# Nanobody substitutions against the sensor histidine kinase RcsC

The target is the sensor histidine kinase RcsC from Flavobacteriales, possibly a single domain of it.

Target sequence: MQSLNRIMLVDDDSDTNYFNQYILDEEGIADNIVVFQHAIKALDYLKEGNEKVDLILLDINMPVMNGWEFLQEYEQLDDQLKATIVVVMLTSSVNYEDKKRADQLKSIDKFVNKPLTPELVTEILALF

Starting nanobody, numbered sequentially along the chain like the target: EVQLVESGGGLVQAGGSLRLSCVASGITISKSLMAWYRQPPGNERDWVATILNEVTLYADSVKGRFTVSRDNAKNTLYLQMNSLEPEDTATYYCWDKKSRIWGQGTLVTVSS

Here is the predicted structure of the unmutated complex.
């Protein structure tokens, strides 16, 4: 697998989005990268029935709608609107409360720690 | 051949400061994404900070206390560590994304 069609980045931190895009571009893994600093806008993009998103890299700690709230709405979408793989990006190890929330959600394929690295890209691609 | 050499580690009391250096050869660090990682005793390597151009990122555990910078004339990456805590005890490594090369590490021990 050389390239995905579309990756969605959802993170309110523009510097994190900058570094993640840099890594993804340098690894040559996606034809298109769509970036959202607001979870609500990312959710609207999916609801609009745009081209299929292969991978979502989702931050949890966002204002207004956090990543857990995003996932609650996301799970209610028709399967055809959902991404193939959803990866949650963390700043530290998954804590007990986050593990409990994650167990109640079916949409998370992998947890990884920030920052995105070439090694993590390889691990994520192995999910496809 | 790319080589990264860390230095500046040592024993310091809690609350103290150290500046680590990573001297690069075989690459031009001003055009590369570079990072600092640390490996606490008996644990896996943890990310500390990343720099590309003028943009920096920090792990939450070090934000506000650590500063990454570079000196292009000396082809050297720095990590300024202030307000050190015992939990900062680790071997510190620099890493270059382009070459995927690690340095050999420099040990920092923070005592109570």

All structures and binding effects described here are computed predictions, not measurements.

## Trp95Met

The binder with Trp95Met is predicted to fall far short of the starting sequence, which for now is our working design. Trp95, in CDR3, packs against Pro118 in a helix of the target, whereas the methionine mutant cannot be placed on the target with confidence. Proline rings stack well on aromatic faces, and a thin, flexible methionine is probably a poor replacement for the broad indole.

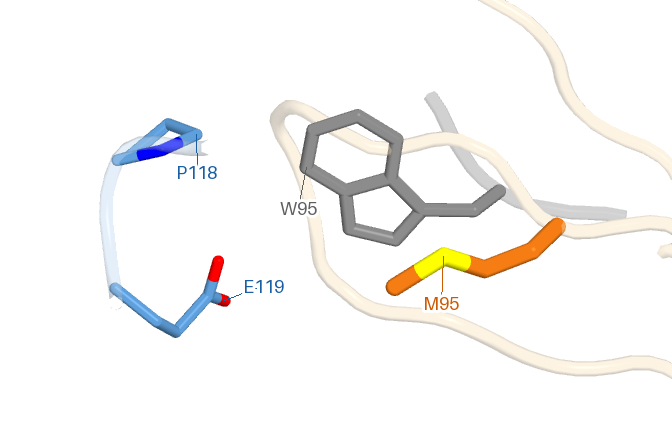
Trp95Met beside target Pro118 and Glu119, with the old side chain in gray, the new one in orange and target residues in blue. Each close-up shows one of several predicted models, with close polar atoms joined by dashes; the text counts only contacts that most of the models share.

## Thr28Asp

Carrying Thr28Asp, the modelled complex appears about as stable as the working design. This CDR1 position makes no consistent contact with the target as either threonine or aspartate, so the added charge presumably has little to act on. Thr28 stays.

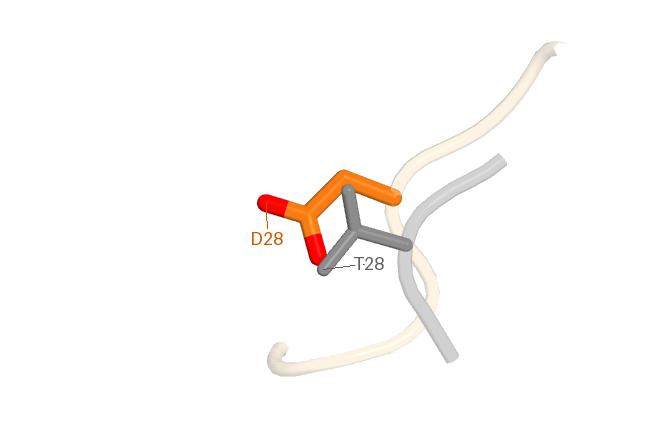
Thr28Asp, with no target residue near enough to be drawn.

## Leu52Phe

With Leu52Phe in place, predicted binding is much worse. Leu52, in CDR2, lies against Tyr18, Phe19 and Tyr22, an aromatic patch on a target helix. Another ring might seem a natural partner for these, but the mutant has no reliable binding mode. I suspect the space suits leucine and cannot take a larger, rigid side chain.

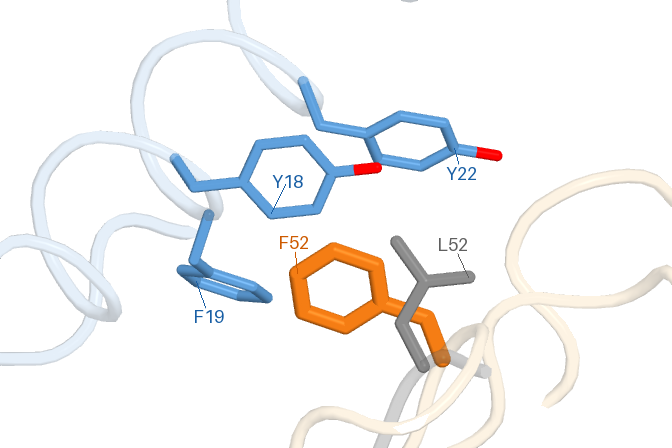
Leu52Phe next to target Tyr18, Phe19 and Tyr22.

## Leu33Gly

If we introduce Leu33Gly, we can expect far looser binding. Leu33, in CDR1, rests on the target's Phe19 and Tyr22, and without it the docking becomes uncertain. Glycine removes the side chain that covers those rings and also frees the backbone, and either effect could be costly.

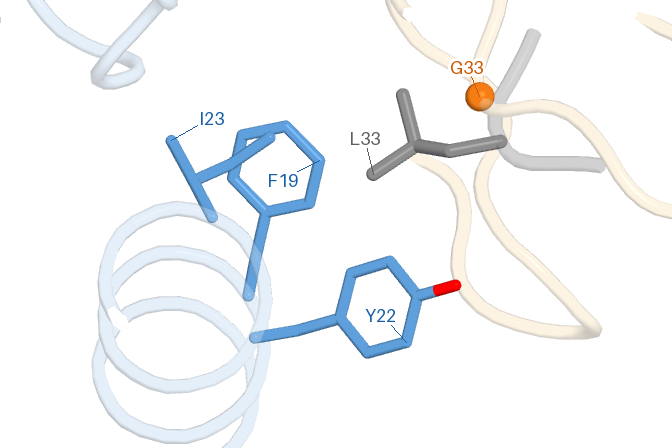
Leu33Gly with target Phe19, Tyr22 and Ile23.

## Thr56Ile

The Thr56Ile mutant is predicted to roughly match the working design. Thr56, in CDR2, only grazes the target's Asp15 and Phe19, and isoleucine just brushes Phe19. Extra hydrophobic surface seems to earn little where so little of it meets the target, and the substitution is not kept.

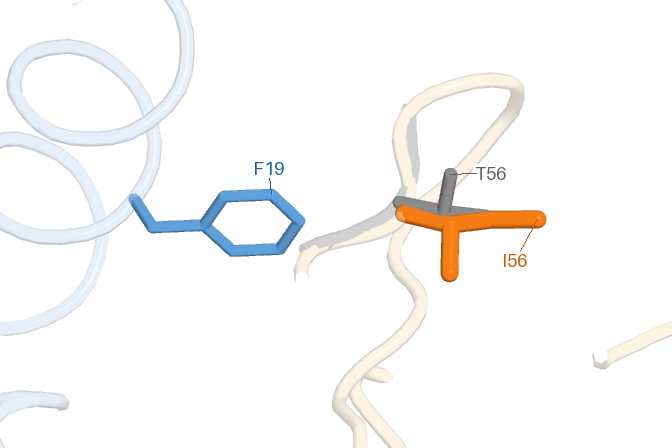
Thr56Ile near target Phe19.

## Leu33Ser

With Leu33Ser, the computed complex looks far less stable than the working design. Leucine's packing on target Phe19 and Tyr22 again gives way to an uncertain placement. Serine lacks the exceptional backbone freedom of glycine yet also fares very poorly, which points to the missing hydrophobic bulk as the shared problem.

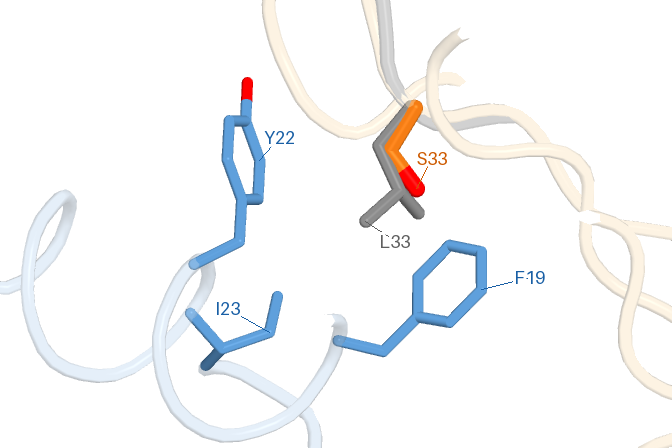
Leu33Ser, laid onto the earlier design's pose, with target Phe19, Tyr22 and Ile23.

## Trp95Tyr

Once Trp95Tyr is in place, the binder is predicted to hold the target less well, though the drop is smaller than with methionine. Tyrosine offers an aromatic face that could in principle meet target Pro118 as tryptophan does, but no dependable pose emerges. Aromatic character alone is apparently not enough.

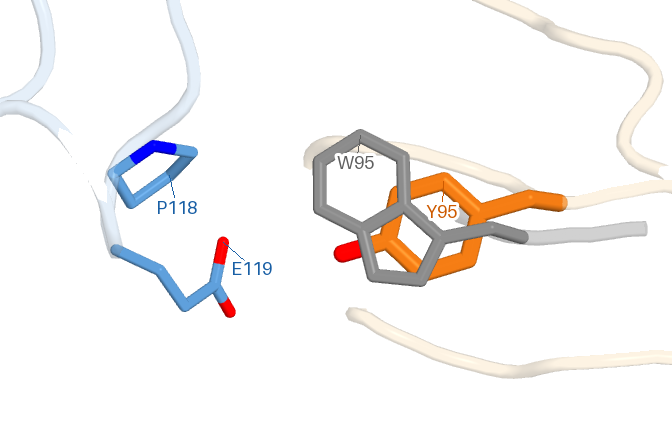
Trp95Tyr beside target Pro118 and Glu119.

## Leu52Tyr

Introduce Leu52Tyr, and the prediction is for much looser binding. Where leucine fits against the target's Tyr18, Phe19 and Tyr22, tyrosine leaves the complex without a well-defined arrangement. This echoes the phenylalanine mutant and strengthens the suspicion that a ring is too bulky here, with or without a hydroxyl.

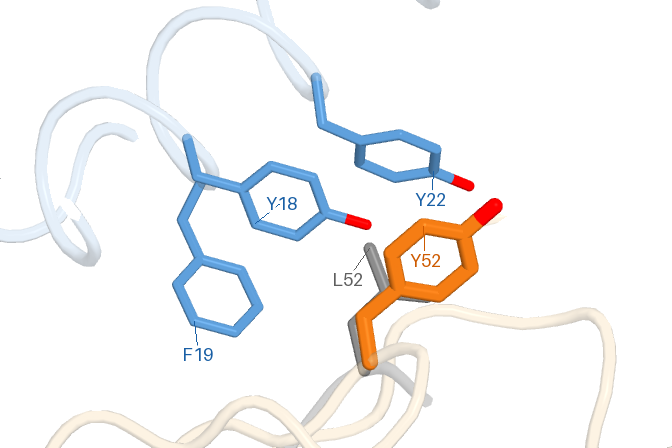
Leu52Tyr next to target Tyr18, Phe19 and Tyr22.

## Leu52Ile

The binder with Leu52Ile is expected to underperform the working design, although less severely than the aromatic mutants. Even this isomer gives no trustworthy pose against the target's Tyr18, Phe19 and Tyr22. Isoleucine has leucine's volume but branches closer to the backbone, so I infer that the patch selects for shape as well as size.

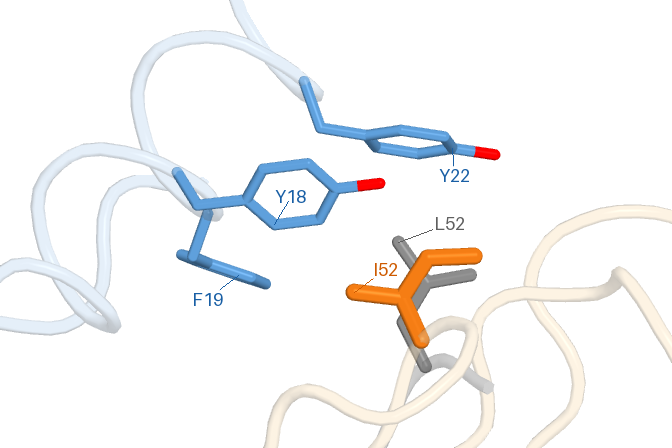
Leu52Ile with target Tyr18, Phe19 and Tyr22.

## Leu57Met

Carrying Leu57Met, the complex is computed to be about as stable as the working design. Leu57, in CDR2, packs on the target's Asp15, Thr16 and Phe19. Methionine keeps Thr16 and Phe19 but lets go of Asp15, and a flexible hydrophobic chain seems adequate for that job.

Elsewhere, the binder's Trp95 loses its contact with target Pro118 at no evident cost, so that contact alone may not explain why replacing the tryptophan is so damaging. We keep Leu57.

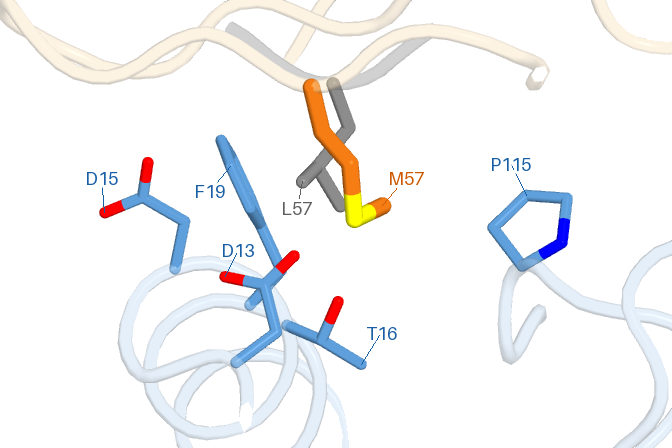
Leu57Met among target Asp13, Asp15, Thr16, Phe19 and Pro115.

## Val55Tyr

With Val55Tyr in place, the model suggests poorer binding. Val55, also in CDR2, tucks against the target's Asp15, Tyr18 and Phe19, and the tyrosine mutant cannot be docked convincingly. A compact side chain can sit close to that helix, whereas a long phenolic one probably crowds it.

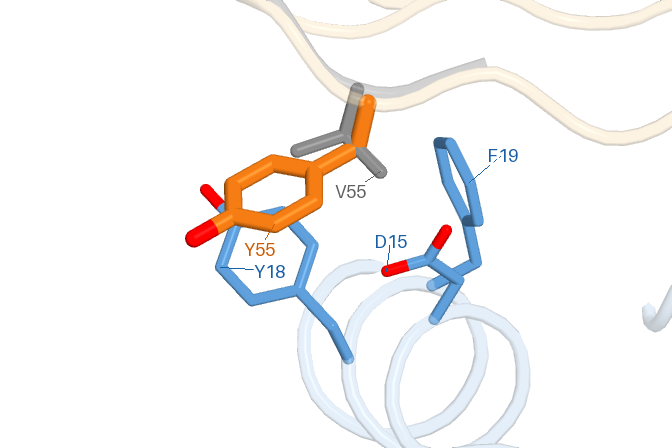
Val55Tyr beside target Asp15, Tyr18 and Phe19.

## Lys97Arg

If we make Lys97Arg, predicted binding loosens. Lys97, in CDR3, does two jobs: it packs along the target's Tyr22, Ile23, Glu26 and Pro118, and it forms salt bridges with Glu26 and Glu27. Arginine preserves the charge, yet the mutant's position on the target is unresolved. Positive charge is evidently not sufficient, and the longer chain with its strongly polar guanidinium may fit this partly hydrophobic site badly.

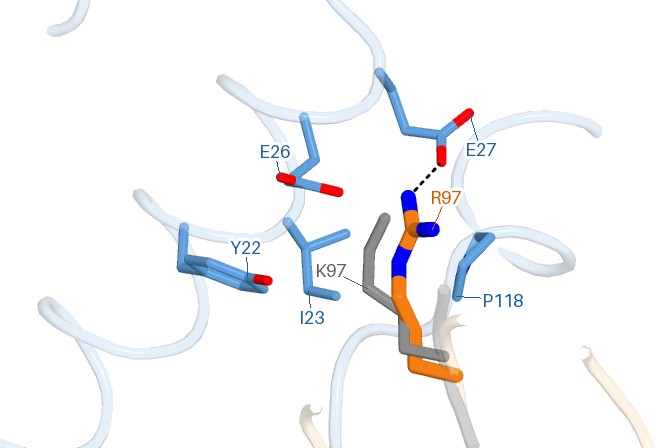
Lys97Arg with target Tyr22, Ile23, Glu26, Glu27 and Pro118.

## Trp95Phe

The Trp95Phe mutant is predicted to bind far more weakly than the working design. Tryptophan's packing on target Pro118 is again replaced by an ill-defined complex. With methionine, tyrosine and phenylalanine all falling short, the full indole seems to matter, perhaps partly as a support for the binder's own structure. The contacts do not explain why tyrosine suffers least.

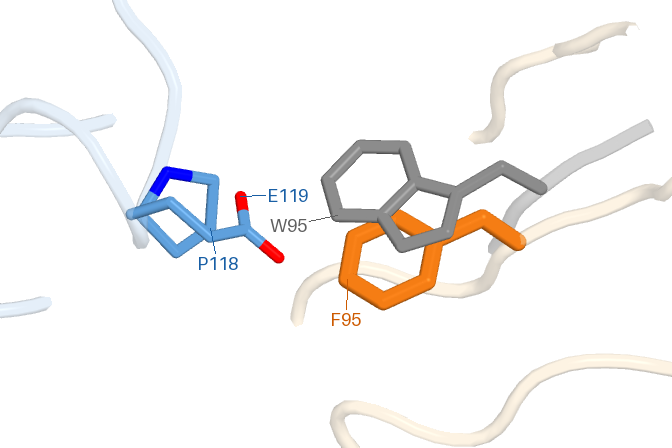
Trp95Phe beside target Pro118 and Glu119.

## Thr56His

Bearing Thr56His, the modelled complex appears less stable than the working design. Threonine makes only glancing contact with target Asp15 and Phe19, but histidine leaves the pose in doubt. Those contacts offer no clear explanation, particularly as isoleucine is tolerated. The ring might disturb the neighboring Val55 and Leu57 of the binder, though that is conjecture.

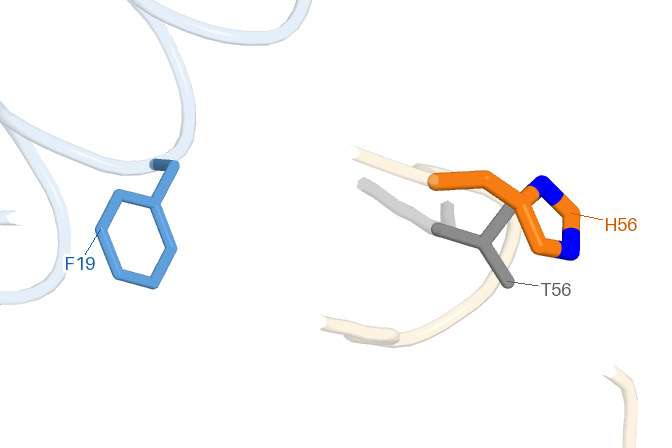
Thr56His near target Phe19.

## Thr56Ser

With Thr56Ser in place, predicted binding is essentially unchanged. Serine skims the target's Asp15 and Phe19 much as threonine does, so the methyl group seems dispensable. The binder's Lys97 also stops packing on target Glu26, without apparent penalty. The working design is still the starting sequence.

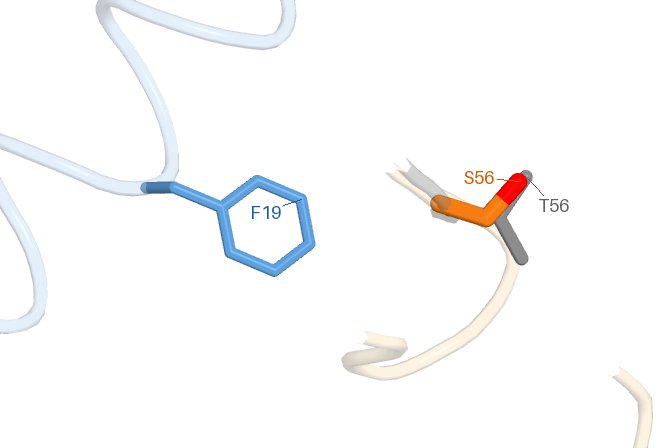
Thr56Ser near target Phe19.

## Lys97Tyr

If we introduce Lys97Tyr, we can expect much tighter binding. Tyrosine retains lysine's packing partners on the target, Tyr22, Ile23, Glu26 and Pro118, and trades the salt bridges for a hydrogen bond to Glu27.

My reading is that this site values packing above charge. A rigid ring offers more nonpolar surface than lysine and is cheaper to take out of water, while its hydroxyl still gives the carboxylate a partner. That would also fit the poor showing of arginine. This mutant becomes the working design.

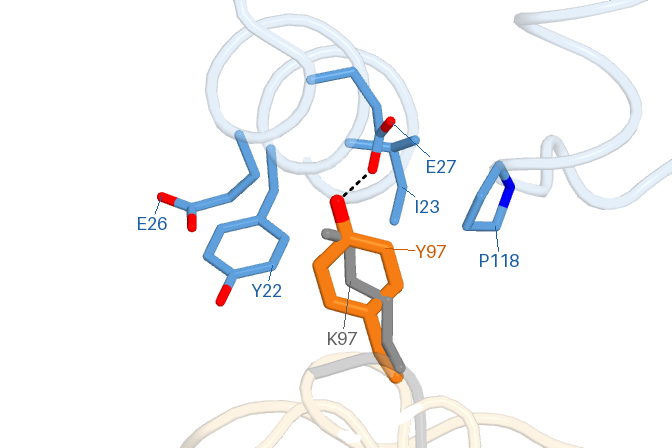
Lys97Tyr with target Tyr22, Ile23, Glu26, Glu27 and Pro118.

## Arg100Tyr

The binder with Arg100Tyr is predicted to underperform the working design, which now carries Tyr97. Arg100, in CDR3, forms a salt bridge with target Glu27 and packs on Pro118. Tyrosine keeps the packing but offers Glu27 only a hydrogen bond. The kind of trade that pays at position 97 thus costs us here, perhaps because Glu27 is left without a positive partner. Arg100 stays.

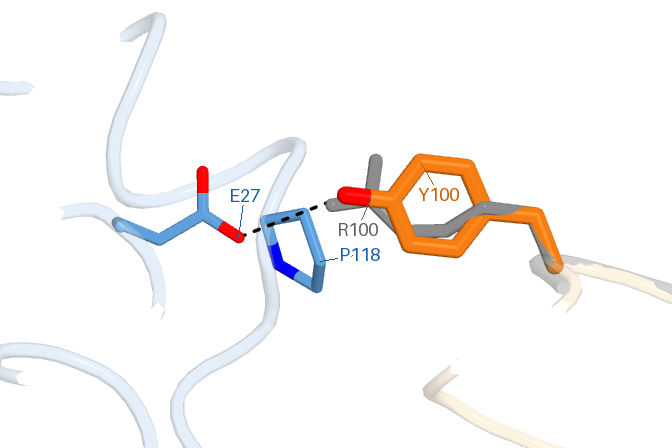
Arg100Tyr beside target Glu27 and Pro118.

## Thr50Ser

Carrying Thr50Ser, the computed complex appears more stable than the working design. This CDR2 residue packs on target Phe19 both before and after the substitution, so the contacts do not account for the gain. Removing a methyl group may let the phenylalanine settle more comfortably among the surrounding binder side chains. Ser50 joins Tyr97 in the working design.

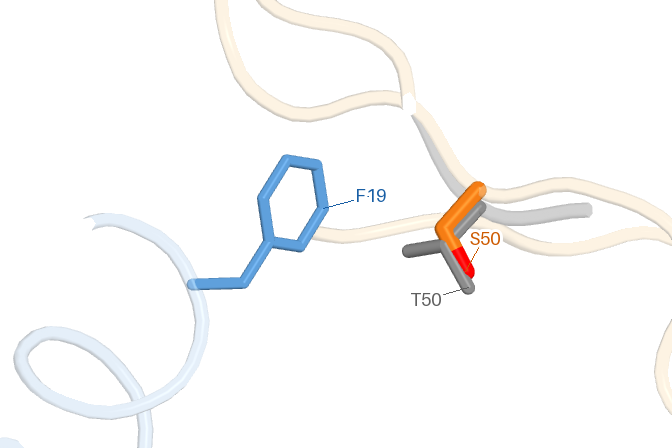
Thr50Ser against target Phe19.

## Arg100Val

With Arg100Val in place, the binder is expected to bind less well than the working design. Valine is short and uncharged, and it keeps neither the salt bridge to target Glu27 nor the packing on Pro118, making no persistent contact at all. Since tyrosine keeps the packing and still loses ground, the salt bridge is the likelier reason to retain arginine.

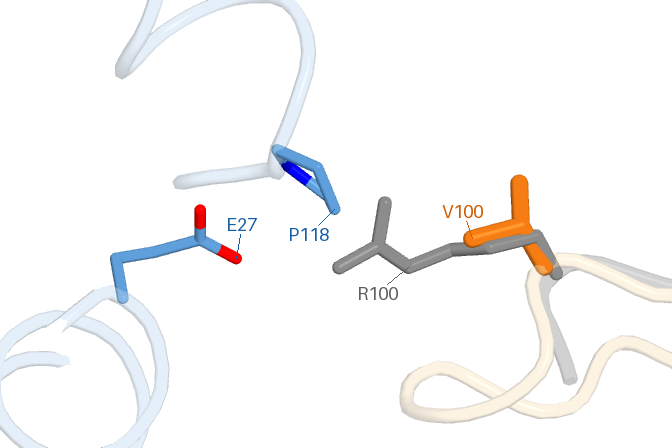
Arg100Val with target Glu27 and Pro118.

## Thr50Ser/Lys97Tyr

The best design overall carries Thr50Ser/Lys97Tyr. It is predicted to bind far better than the starting nanobody, through a confidently modelled interface, with Lys97Tyr providing the larger step.

Final sequence: EVQLVESGGGLVQAGGSLRLSCVASGITISKSLMAWYRQPPGNERDWVASILNEVTLYADSVKGRFTVSRDNAKNTLYLQMNSLEPEDTATYYCWDYKSRIWGQGTLVTVSS

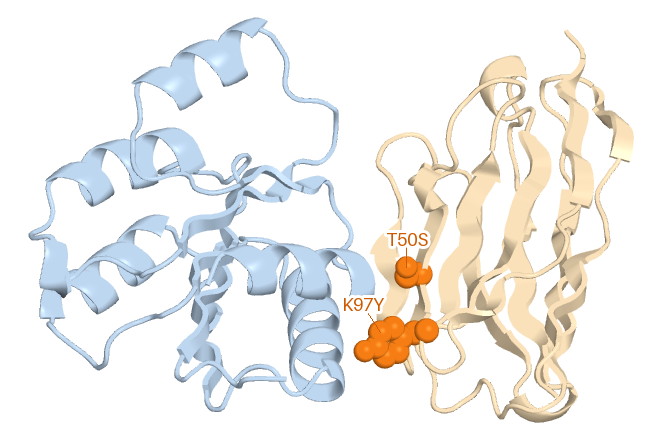
The whole final complex, with the target in pale blue, the binder in pale orange and the side chains changed by Thr50Ser/Lys97Tyr as orange spheres.

## What this target wants from a binder

The predictions favor close-fitting, mostly aliphatic cover for the target helix that bears Tyr18, Phe19 and Tyr22. On the binder, that means leucine at 33 and 52, a compact valine at 55, leucine or methionine at 57, and serine in preference to threonine at 50, all of which touch target Phe19. The binder's Asn53 adds a hydrogen bond to target Tyr18, and its framework Trp47 packs on target Pro115, though neither was varied.

Around the target's Ile23, Glu26, Glu27 and Pro118, the models favor a division of labor within CDR3. Tryptophan at 95 supplies a large ring, tyrosine at 97 combines broad packing with a hydrogen bond to Glu27, and arginine at 100 supplies the charge for that same glutamate.

The binder substitutions to avoid, on these predictions, are glycine or serine at 33, rings or isoleucine at 52, tyrosine at 55, smaller side chains at 95, arginine at 97 and uncharged residues at 100. Positions 28 and 56 offer no computed gain among the residues tried, and histidine at 56 is unfavorable. Even conservative substitutions can carry a predicted cost against this target, so each side chain is best judged by how its shape and charge fit its particular site.